Nanobody variants against coproheme decarboxylase

The target is coproheme decarboxylase from Micrococcales.

Target sequence: MLGAHYALFVVYKNCESGVNAGSVAGPLGDYFSSSAVVLRGVYDPSAMSADANLMLWLHSESAVDLQKAFRYLGKVFCNMRVLWSAMGVHRDAEFNKSHVPAFISGEPPKDWLTIYPFVRTPEWYLIPDEERKDMLAEHGDRARAFMSVKPNTLAAFSLGNYEWLLPMESDSLIDLVDLMRALRYTRARRYVLLETPFYTGRRIGIADVQEVLST

Starting nanobody, numbered sequentially along the chain: QVQLQESGGGLVQAGGSLRLSCTTSGRAFSNLAVSWFRQAPGEEREFVGAISRIGGNTYYADSVKGRFTISRDNAKNTFYLQMNSLKTEDTAVYYCAAASFYTGFRPSDYVYWGQGTQVTVSS

Predicted structure:
């Protein structure tokens, strides 16, 4: 029995007038308490991207329930515009337990999230399997030096214009920076076609959202 | 709408044990992550431990790891904090808190709060 775990990332921009944020903690709490959808985190991306004011990370075994939550969030954040969104999926049958993403295993979210999409060049999929495996091993070896960073690689084929989504979380912002720099020196880097946009945000409490959006 | 009520606090001697309960209202509580916090006079609320929504992954502050155990009974809409090997430093008002989100370590991660129950550990 194959499990599929969908994740949805949404980045919002304030509309040009001041946002009447009101308290959103009650409505969000009530909605997610009666839903199988998990809101893993709410993030403040201020100053990281000029246009981004709020980021959300949701997940569910039901893509339809994520669509419903997305529409509900549009009502809650009716004075905001969706700047960017992407959905990805993780499937249990492709991995052993030692490779289960933190959001699936139930580990608490970290203080910082970086999310970015990813597209390979066509050649990546056509090179010999052993060569691809060797380059992925080098990539993994380099990443192992950054144990504080929790990557959650997701497939995104057919869900939009991307092939992969990379949500990375850590309690250390500088470790996210250092990891990304270190991975620039791996052979797999040659097979990257696209890896923008990047959105990085600080996880905030639901009670903090009103203040963040008002200032 | 969603209400939490702590019970089971009281006076206990160092080395003793105490079990706190947090009863929640409504059928929706099987979907809640629940945490225990504590607050000594003049201090900020301190994370004690948490249990995730379904399947029950648990997380503890270093100061209580190995001594405290969190559990849930979804049929009774009740969460428990079993406190063993109590120390005078554990004296505080204990709060249960709940959110529909993943487990967090900060008070601002939680939407619903109980009224608190006093735990006093005497030497």
């Amino acid at each position: 029995m194959l499990g599929a775990h969908y994740a949805l990332f949404v980045v919002y921009k304030n509309c040009e007038s001041g946002v009447n944020a009101g308290s959103v903690a009650g409505p969000l709490g009530d909605y997610f308490s009666s839903s199988a959808v998990v809101l893993r985190g709410v993030y403040d991306p201020s100053a990281m991207s000029a246009d981004a004011n709020l980021m959300l990370w949701l997940h569910s075994e039901s893509a339809v329930d994520l669509q419903k939550a997305f529409r509900y969030l549009g009502k809650v954040f009716c004075n905001m515009r969706v700047l960017w969104s992407a959905m990805g999926v993780h499937r249990d049958a492709e991995f052993n337990k030692s490779h289960v993403p933190a959001f699936i295993s139930g580990e608490p979210p970290k203080d910082w999230l970086t999310i970015y999409p990813f597209v390979r060049t066509p050649e990546w999929y056509l090179i010999p399997d052993e060569e691809r495996k060797d380059m992925l091993a080098e990539h993994g070896d380099r990443a192992r030096a950054f144990m504080s960073v929790k990557p959650n690689t997701l497939a995104a084929f057919s869900l939009g214009n991307y092939e992969w989504l990379l949500p990375m979380e850590s309690d250390s912002l500088i470790d996210l920076v250092d990891l990304m720099r270190a991975l620039r020196y791996t052979r797999a880097r040659r097979y990257v076609l696209l890896e923008t946009p990047f959105y990085t945000g600080r996880r905030i409490g639901i009670a903090d959202v009103q203040e963040v959006l008002s200032t | 709408q969603v209400q939490l009520q702590e019970s089971g606090g009281g006076l206990v001697q160092a080395g003793g044990s105490l079990r706190l309960s947090c009863t929640t209202s409504g059928r929706a509580f099987s979907n809640l992550a629940v945490s225990w916090f504590r607050q000594a006079p003049g201090e900020e609320r301190e994370f004690v431990g948490a249990i995730s929504r379904i399947g029950g992954n648990t997380y503890y502050a270093d100061s209580v790891k190995g001594r405290f155990t969190i559990s849930r009974d979804n049929a009774k809409n009740t969460f428990y904090l079993q406190m063993n090997s109590l120390k005078t430093e554990d004296t505080a008002v204990y709060y249960c808190a709940a959110a529909s989100f993943y487990t967090g370590f900060r008070p601002s991660d939680y939407v619903y709060w109980g009224q608190g129950t006093q735990v006093t550990v005497s030497s």

All structures and binding effects described here are computed predictions, and none has been measured.

Variant 1. Introducing Y102E into the binder greatly increases its predicted affinity for the target. In the starting design, Tyr102 of CDR3 lies against target Val38, Arg40, Gly106 and Pro109 and hydrogen-bonds to the backbone of target Phe103. Glu102 stays against Val38 and Arg40, and now forms a salt bridge with Arg40, a hydrogen bond to target His59 and a main-chain hydrogen bond with target Leu39. Binder Val111 also reaches target Ala25. The likely reason for the gain is that a carboxylate complements the arginine and histidine here, which the neutral ring does less well. This variant becomes the incumbent, the best design so far and the base for further substitutions.

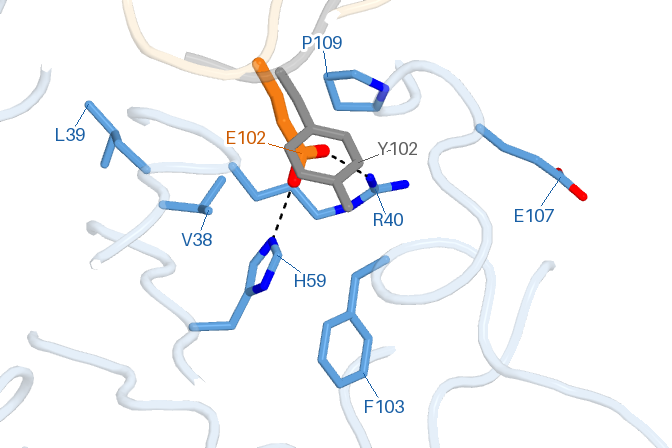
Y102E among target Val38, Leu39, Arg40 and His59, with the old side chain in gray, the new one in orange and target residues in blue. Throughout, dashed lines are the polar contacts of just the one model drawn; only those that persist from model to model count as bonds in the text.

Variant 2. With F101W/E102D, predicted binding weakens. In CDR3, Trp101 keeps the contacts of Phe101 with target Phe32, Leu39 and Ile206 and adds Gly29. Asp102 retains the polar bonds to target Leu39, Arg40 and His59, but touches Pro109 in place of Val38. Further along the loop, binder Ser108 loses its main-chain hydrogen bonds with target Ile206 and Ala207, and binder Tyr112 loses a hydrogen bond to target Asp30. A larger ring beside a shorter acid may seat the loop differently, though this pair cannot show which substitution is responsible. Neither is kept.

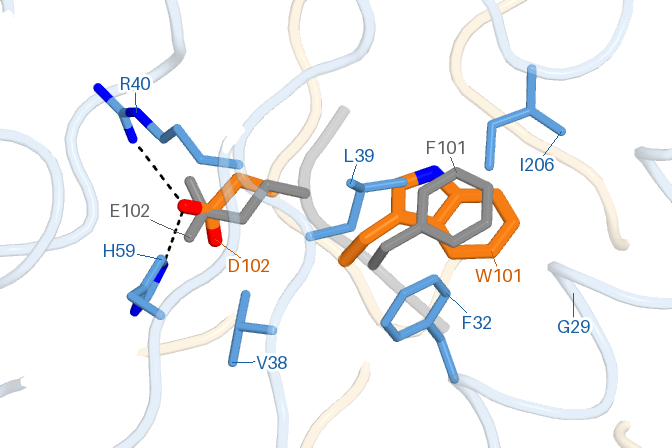
F101W/E102D with target Phe32, Leu39, Arg40, His59 and Ile206.

Variant 3. The F101W variant's affinity for the target is estimated to be lower than that of the incumbent. The binder shifts on the target, and Trp101 rests against target Arg203 and Ile204, away from the hydrophobic patch of Phe32, Leu39 and Ile206 that holds Phe101. Binder Ser100 leaves target Phe32, and binder Ser108 again loses both main-chain bonds. Tryptophan is unfavorable in both variants, which suggests that the indole is awkwardly large for this site. It also leaves the cost of Asp102 in variant 2 uncertain. Phe101 stays.

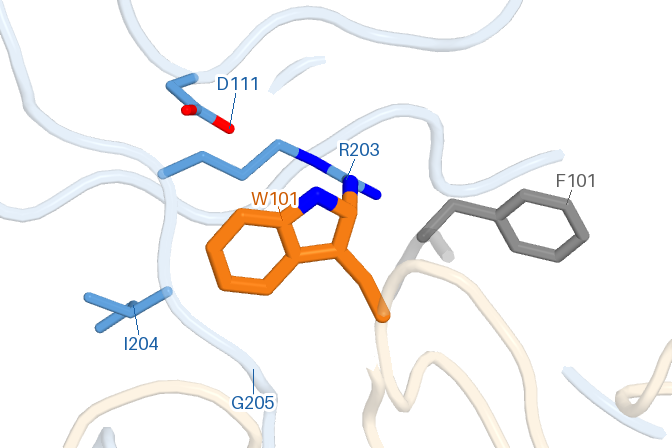
F101W near target Asp111, Arg203, Ile204 and Gly205, with the old binder laid onto the new pose.

Variant 4. Once G104W is in the sequence, affinity is expected to be lower. Gly104 in CDR3 only grazes target Pro109 and Arg203, whereas Trp104 presses against both and against Arg40. Binder Asn31, Arg53 and Ile54 also gain contacts with target Ser33, Ser35 and Val38, respectively. However, binder Glu102 loses its salt bridge with target Arg40. The bulky ring probably disturbs that charge pair, and the added contact does not appear to repay the loss. The incumbent stands.

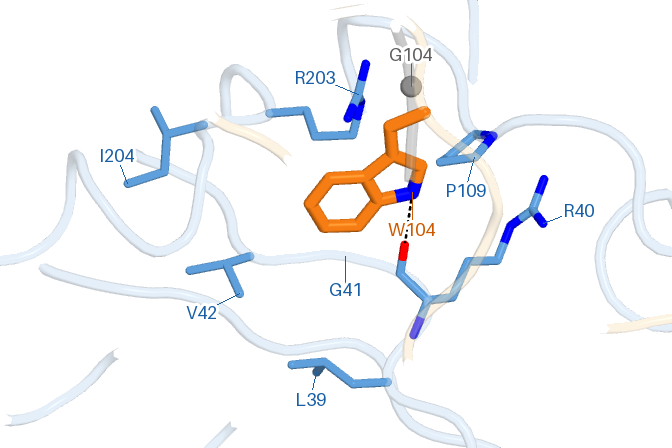
G104W beside target Arg40, Pro109 and Arg203.

Variant 5. For S30P/E102I, predicted target affinity is far lower than the incumbent's. Binder position 30 in CDR1 makes no lasting contact as either serine or proline. Ile102 lies against target Arg40 and Pro109, but the salt bridge and the hydrogen bonds to target His59 and Leu39 are gone. Binder Arg53 and Asn57 gain hydrogen bonds to the target backbone, while binder Ser108 and Val111 lose contact with target Ala207 and Ala25, respectively. Removing the carboxylate is the most plausible cause, although proline could also alter the shape of CDR1. Both substitutions are dropped.

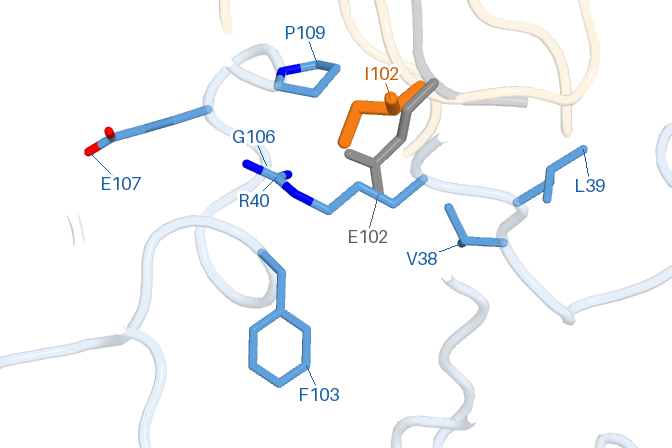
E102I with target Val38, Leu39, Arg40 and Pro109.

Variant 6. The substitution is D109R, and the binder's modelled hold on the target becomes much looser. Asp109 in CDR3 forms a salt bridge with target Arg203 in the incumbent. The variant cannot be placed reliably on the target, so its contacts are unknown. Charge reversal would replace an attractive pair with two neighboring positive side chains, which is a reasonable explanation for so large a loss. Asp109 is retained.

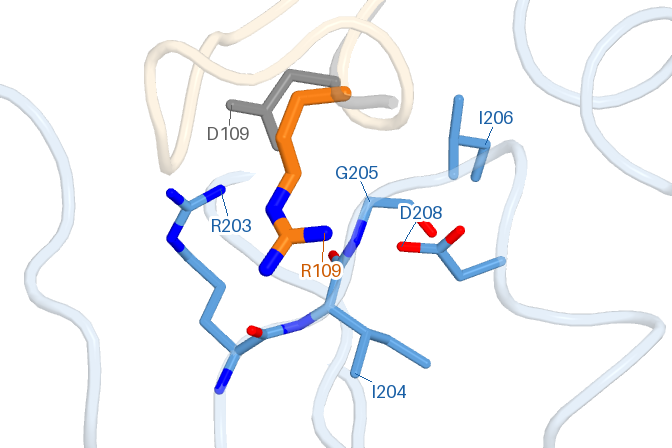
D109R laid onto the earlier design's pose, near target Arg203, Ile206 and Asp208.

Variant 7. Introducing R106D into the binder decreases its predicted affinity. Arg106 in CDR3 sits near the like charge of target Arg203, but also hydrogen-bonds to that residue's backbone. An acid might seem the better partner, yet Asp106 makes no stable target contact, and a new backbone hydrogen bond from binder Glu102 to Arg203 does not make up for it. The reach and hydrogen bonding of arginine seem to be worth more here than relief from repulsion. The incumbent is unchanged.

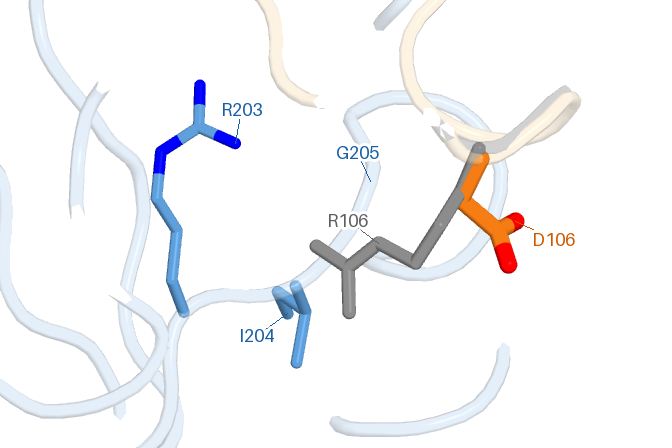
R106D with target Arg203, Ile204 and Gly205.

Variant 8. With T103V/V111L, predicted binding improves. Both positions are in CDR3. Val103, like Thr103, only brushes target Pro108 and Pro109, and Leu111 keeps the contact of Val111 with target Ala25 but gives up Gly29. Elsewhere, binder Asn31 settles against target Ser33, and binder Arg53 hydrogen-bonds to the backbone of target Phe32 and Ser35. Against this, binder Phe101 leaves Phe32 and binder Ser108 loses its main-chain bonds. These mixed changes do not clearly explain the gain, and neither substitution can be credited alone. Both join Y102E in the new incumbent.

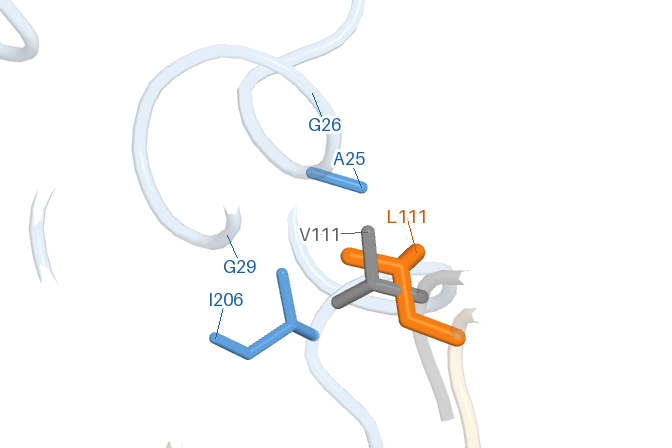
V111L beside target Ala25, Gly26, Gly29 and Ile206.

Variant 9. The S52L variant's affinity is estimated to be higher than that of the incumbent. Ser52 in CDR2 hardly reaches target Gly106, while Leu52 rests on target Pro108. A proline ring offers a nonpolar face, and the longer aliphatic side chain probably helps by covering it. S52L is carried forward, so the incumbent is now S52L/Y102E/T103V/V111L.

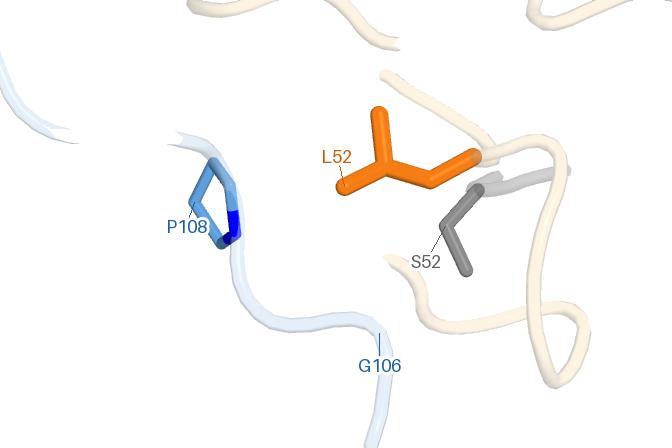
S52L with target Gly106 and Pro108.

Variant 10. Once F105I is in the sequence, affinity is predicted to be lower. Phe105 in CDR3 also lies against target Pro108, whereas Ile105 has no persistent target contact. Binder Arg106 gains some packing with target Arg203, apparently too little to compensate. Hydrophobicity alone seems insufficient at this position, where the longer, flat aromatic side chain can meet the proline ring. Phe105 stays.

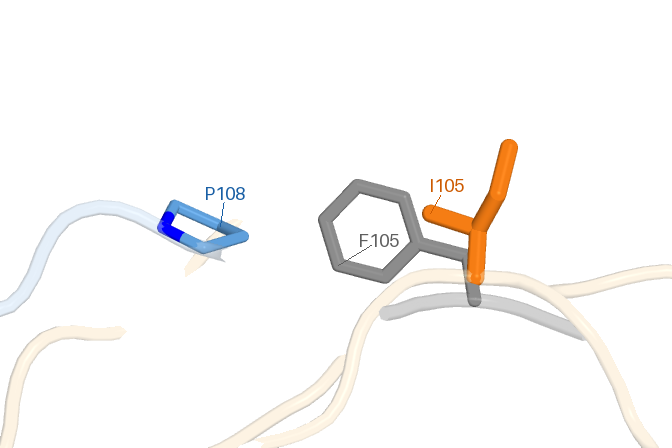
F105I next to target Pro108.

Variant 11. For L52V/I54Q, computed target affinity is lower than the incumbent's. In CDR2, Val52 only skims target Gly106 and Pro108, giving up the close contact of Leu52 with the proline. Ile54 lies against target Val38 and Gly106, but Gln54 finds no regular partner. Between them, binder Arg53 trades its hydrogen bond to the backbone of target Ser35 for contact with Val38. Both substitutions remove nonpolar packing, so either or both may account for the loss. Neither is kept.

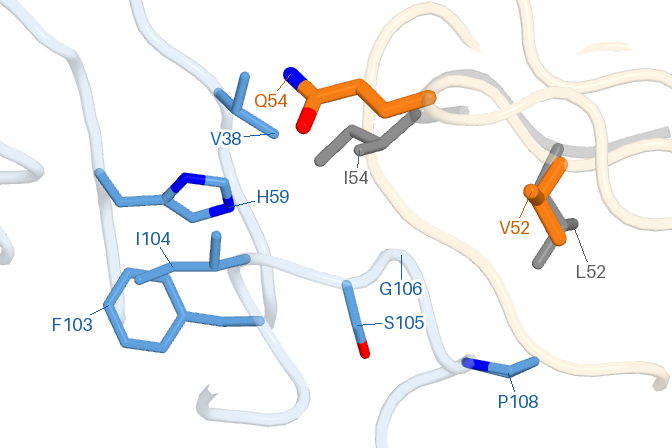
L52V/I54Q with target Val38, His59, Gly106 and Pro108.

Variant 12. The substitutions are N57S/D109E, and the predicted hold on the target is looser. Asn57 in CDR2 hydrogen-bonds to the backbone of target Ser105 and Gly106, while the shorter Ser57 makes only glancing contact with Ser105. Glu109 preserves the salt bridge with target Arg203, although binder Arg106 loses its hydrogen bond to that residue and binder Glu102 gains one. Binder Ile54 also reaches target His59. The lost Asn57 bonds are a likely cost, but the longer acid may contribute by rearranging the contacts around Arg203. The incumbent stands.

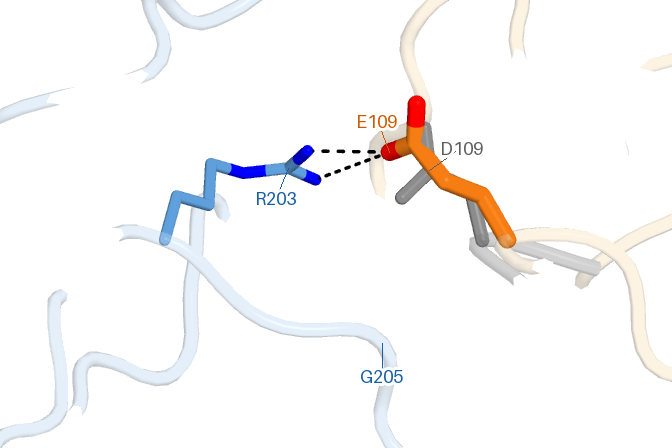
D109E beside target Arg203 and Gly205.

Variant 13. Introducing L111T into the binder decreases its computed affinity. In the current incumbent, Leu111 touches both Ala25 and Ile206 of the target, and Thr111 scarcely reaches either. Binder Glu102 also loses its packing against target Leu39. This nonpolar surface appears to prefer a longer aliphatic side chain to a short, partly polar one. Leu111 is retained.

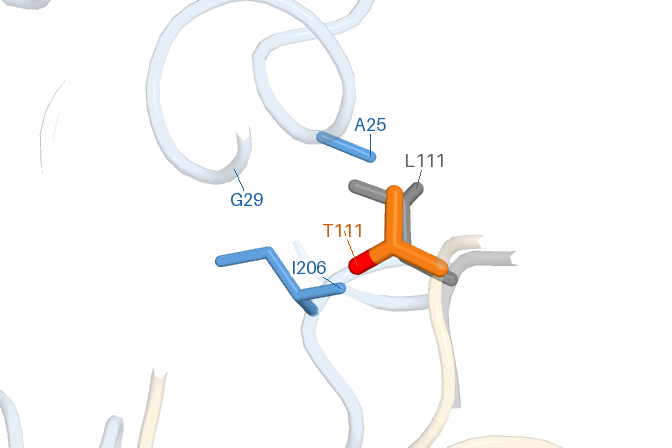
L111T with target Ala25, Gly29 and Ile206.

Variant 14. With E102I/D109E, predicted binding weakens sharply. Ile102 keeps contact with target Val38, Arg40 and Pro109, and even the main-chain bond with Leu39, but it cannot form the salt bridge with Arg40 or the side-chain hydrogen bond to His59. Glu109 still pairs with target Arg203. E102I is not isolated here, but the large loss shared with variant 5 points to the missing carboxylate at binder position 102. Both substitutions are dropped.

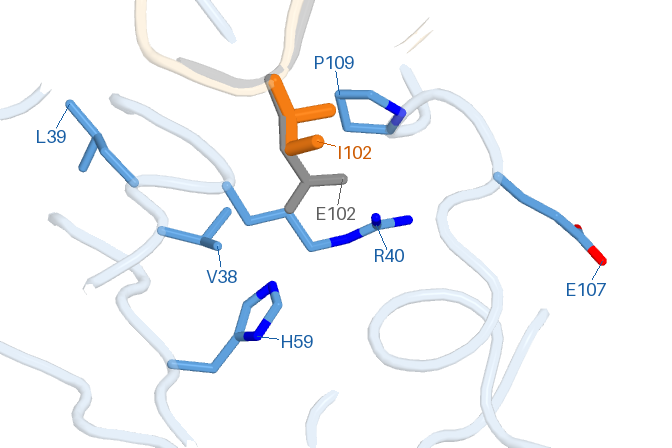
E102I among target Val38, Leu39, Arg40, His59 and Pro109.

Variant 15. The N57F/L111K variant's affinity is estimated to be far lower than that of the incumbent. No dependable bound arrangement emerges, so only the old contacts can guide an explanation. Phenylalanine cannot make the side-chain hydrogen bonds that Asn57 offers the backbone of target Ser105 and Gly106, and lysine would bring a charge to the nonpolar surface of target Ala25 and Ile206. Either or both could be responsible. The incumbent is unchanged.

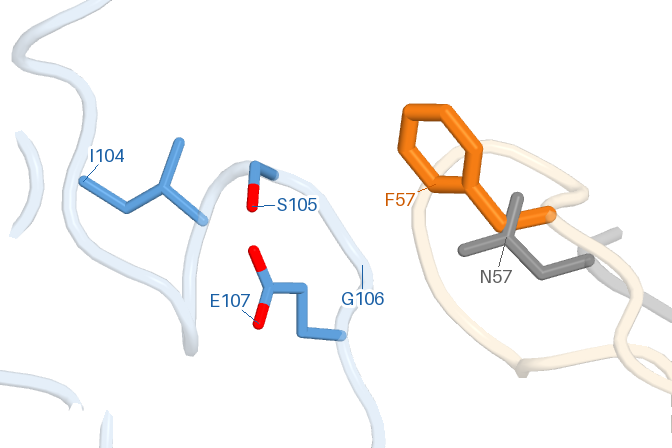
N57F near target Ile104, Ser105, Gly106 and Glu107.

The best design overall is variant 9, which carries S52L/Y102E/T103V/V111L and is predicted to bind far better than the starting nanobody, with a confidently modelled interface.

Final sequence: QVQLQESGGGLVQAGGSLRLSCTTSGRAFSNLAVSWFRQAPGEEREFVGAILRIGGNTYYADSVKGRFTISRDNAKNTFYLQMNSLKTEDTAVYYCAAASFEVGFRPSDYLYWGQGTQVTVSS

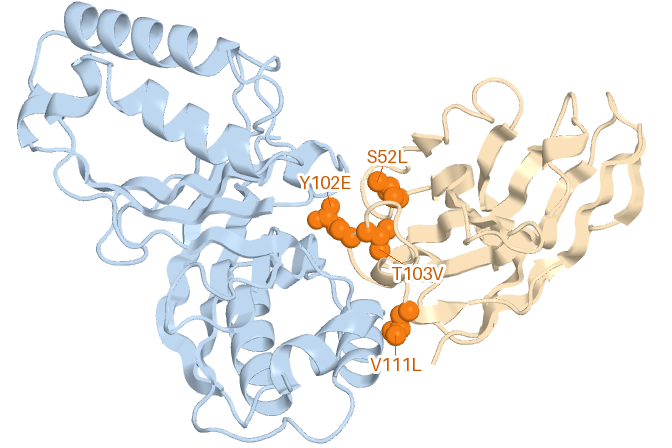
The whole final complex, with the target in pale blue, the binder in pale orange and the side chains that differ from the start as orange spheres.

Against this target, the predictions most strongly favor two acids in the binder's CDR3. Glu102 pairs with target Arg40 and hydrogen-bonds to His59, and Asp109 pairs with target Arg203. Charge matching has limits, however, since binder Arg106, which bonds to the backbone of that same Arg203, is preferred over aspartate.

Around these charges, the predictions favor nonpolar side chains of the right size. Binder Leu52 and Phe105 cover target Pro108, binder Phe101 fits against target Leu39 and Ile206, and binder Leu111 spans target Ala25 and Ile206. Binder Ile54 against target Val38, and binder Asn57 bonding to the backbone of target Ser105 and Gly106, also look worth keeping, though that evidence comes only from paired substitutions, as it does for binder Val103.

On the binder, the predictions disfavor losing the acid at 102, reversing the charge at 109, placing tryptophan at 101 or 104, and using side chains too short to reach the target at 52, 105 or 111.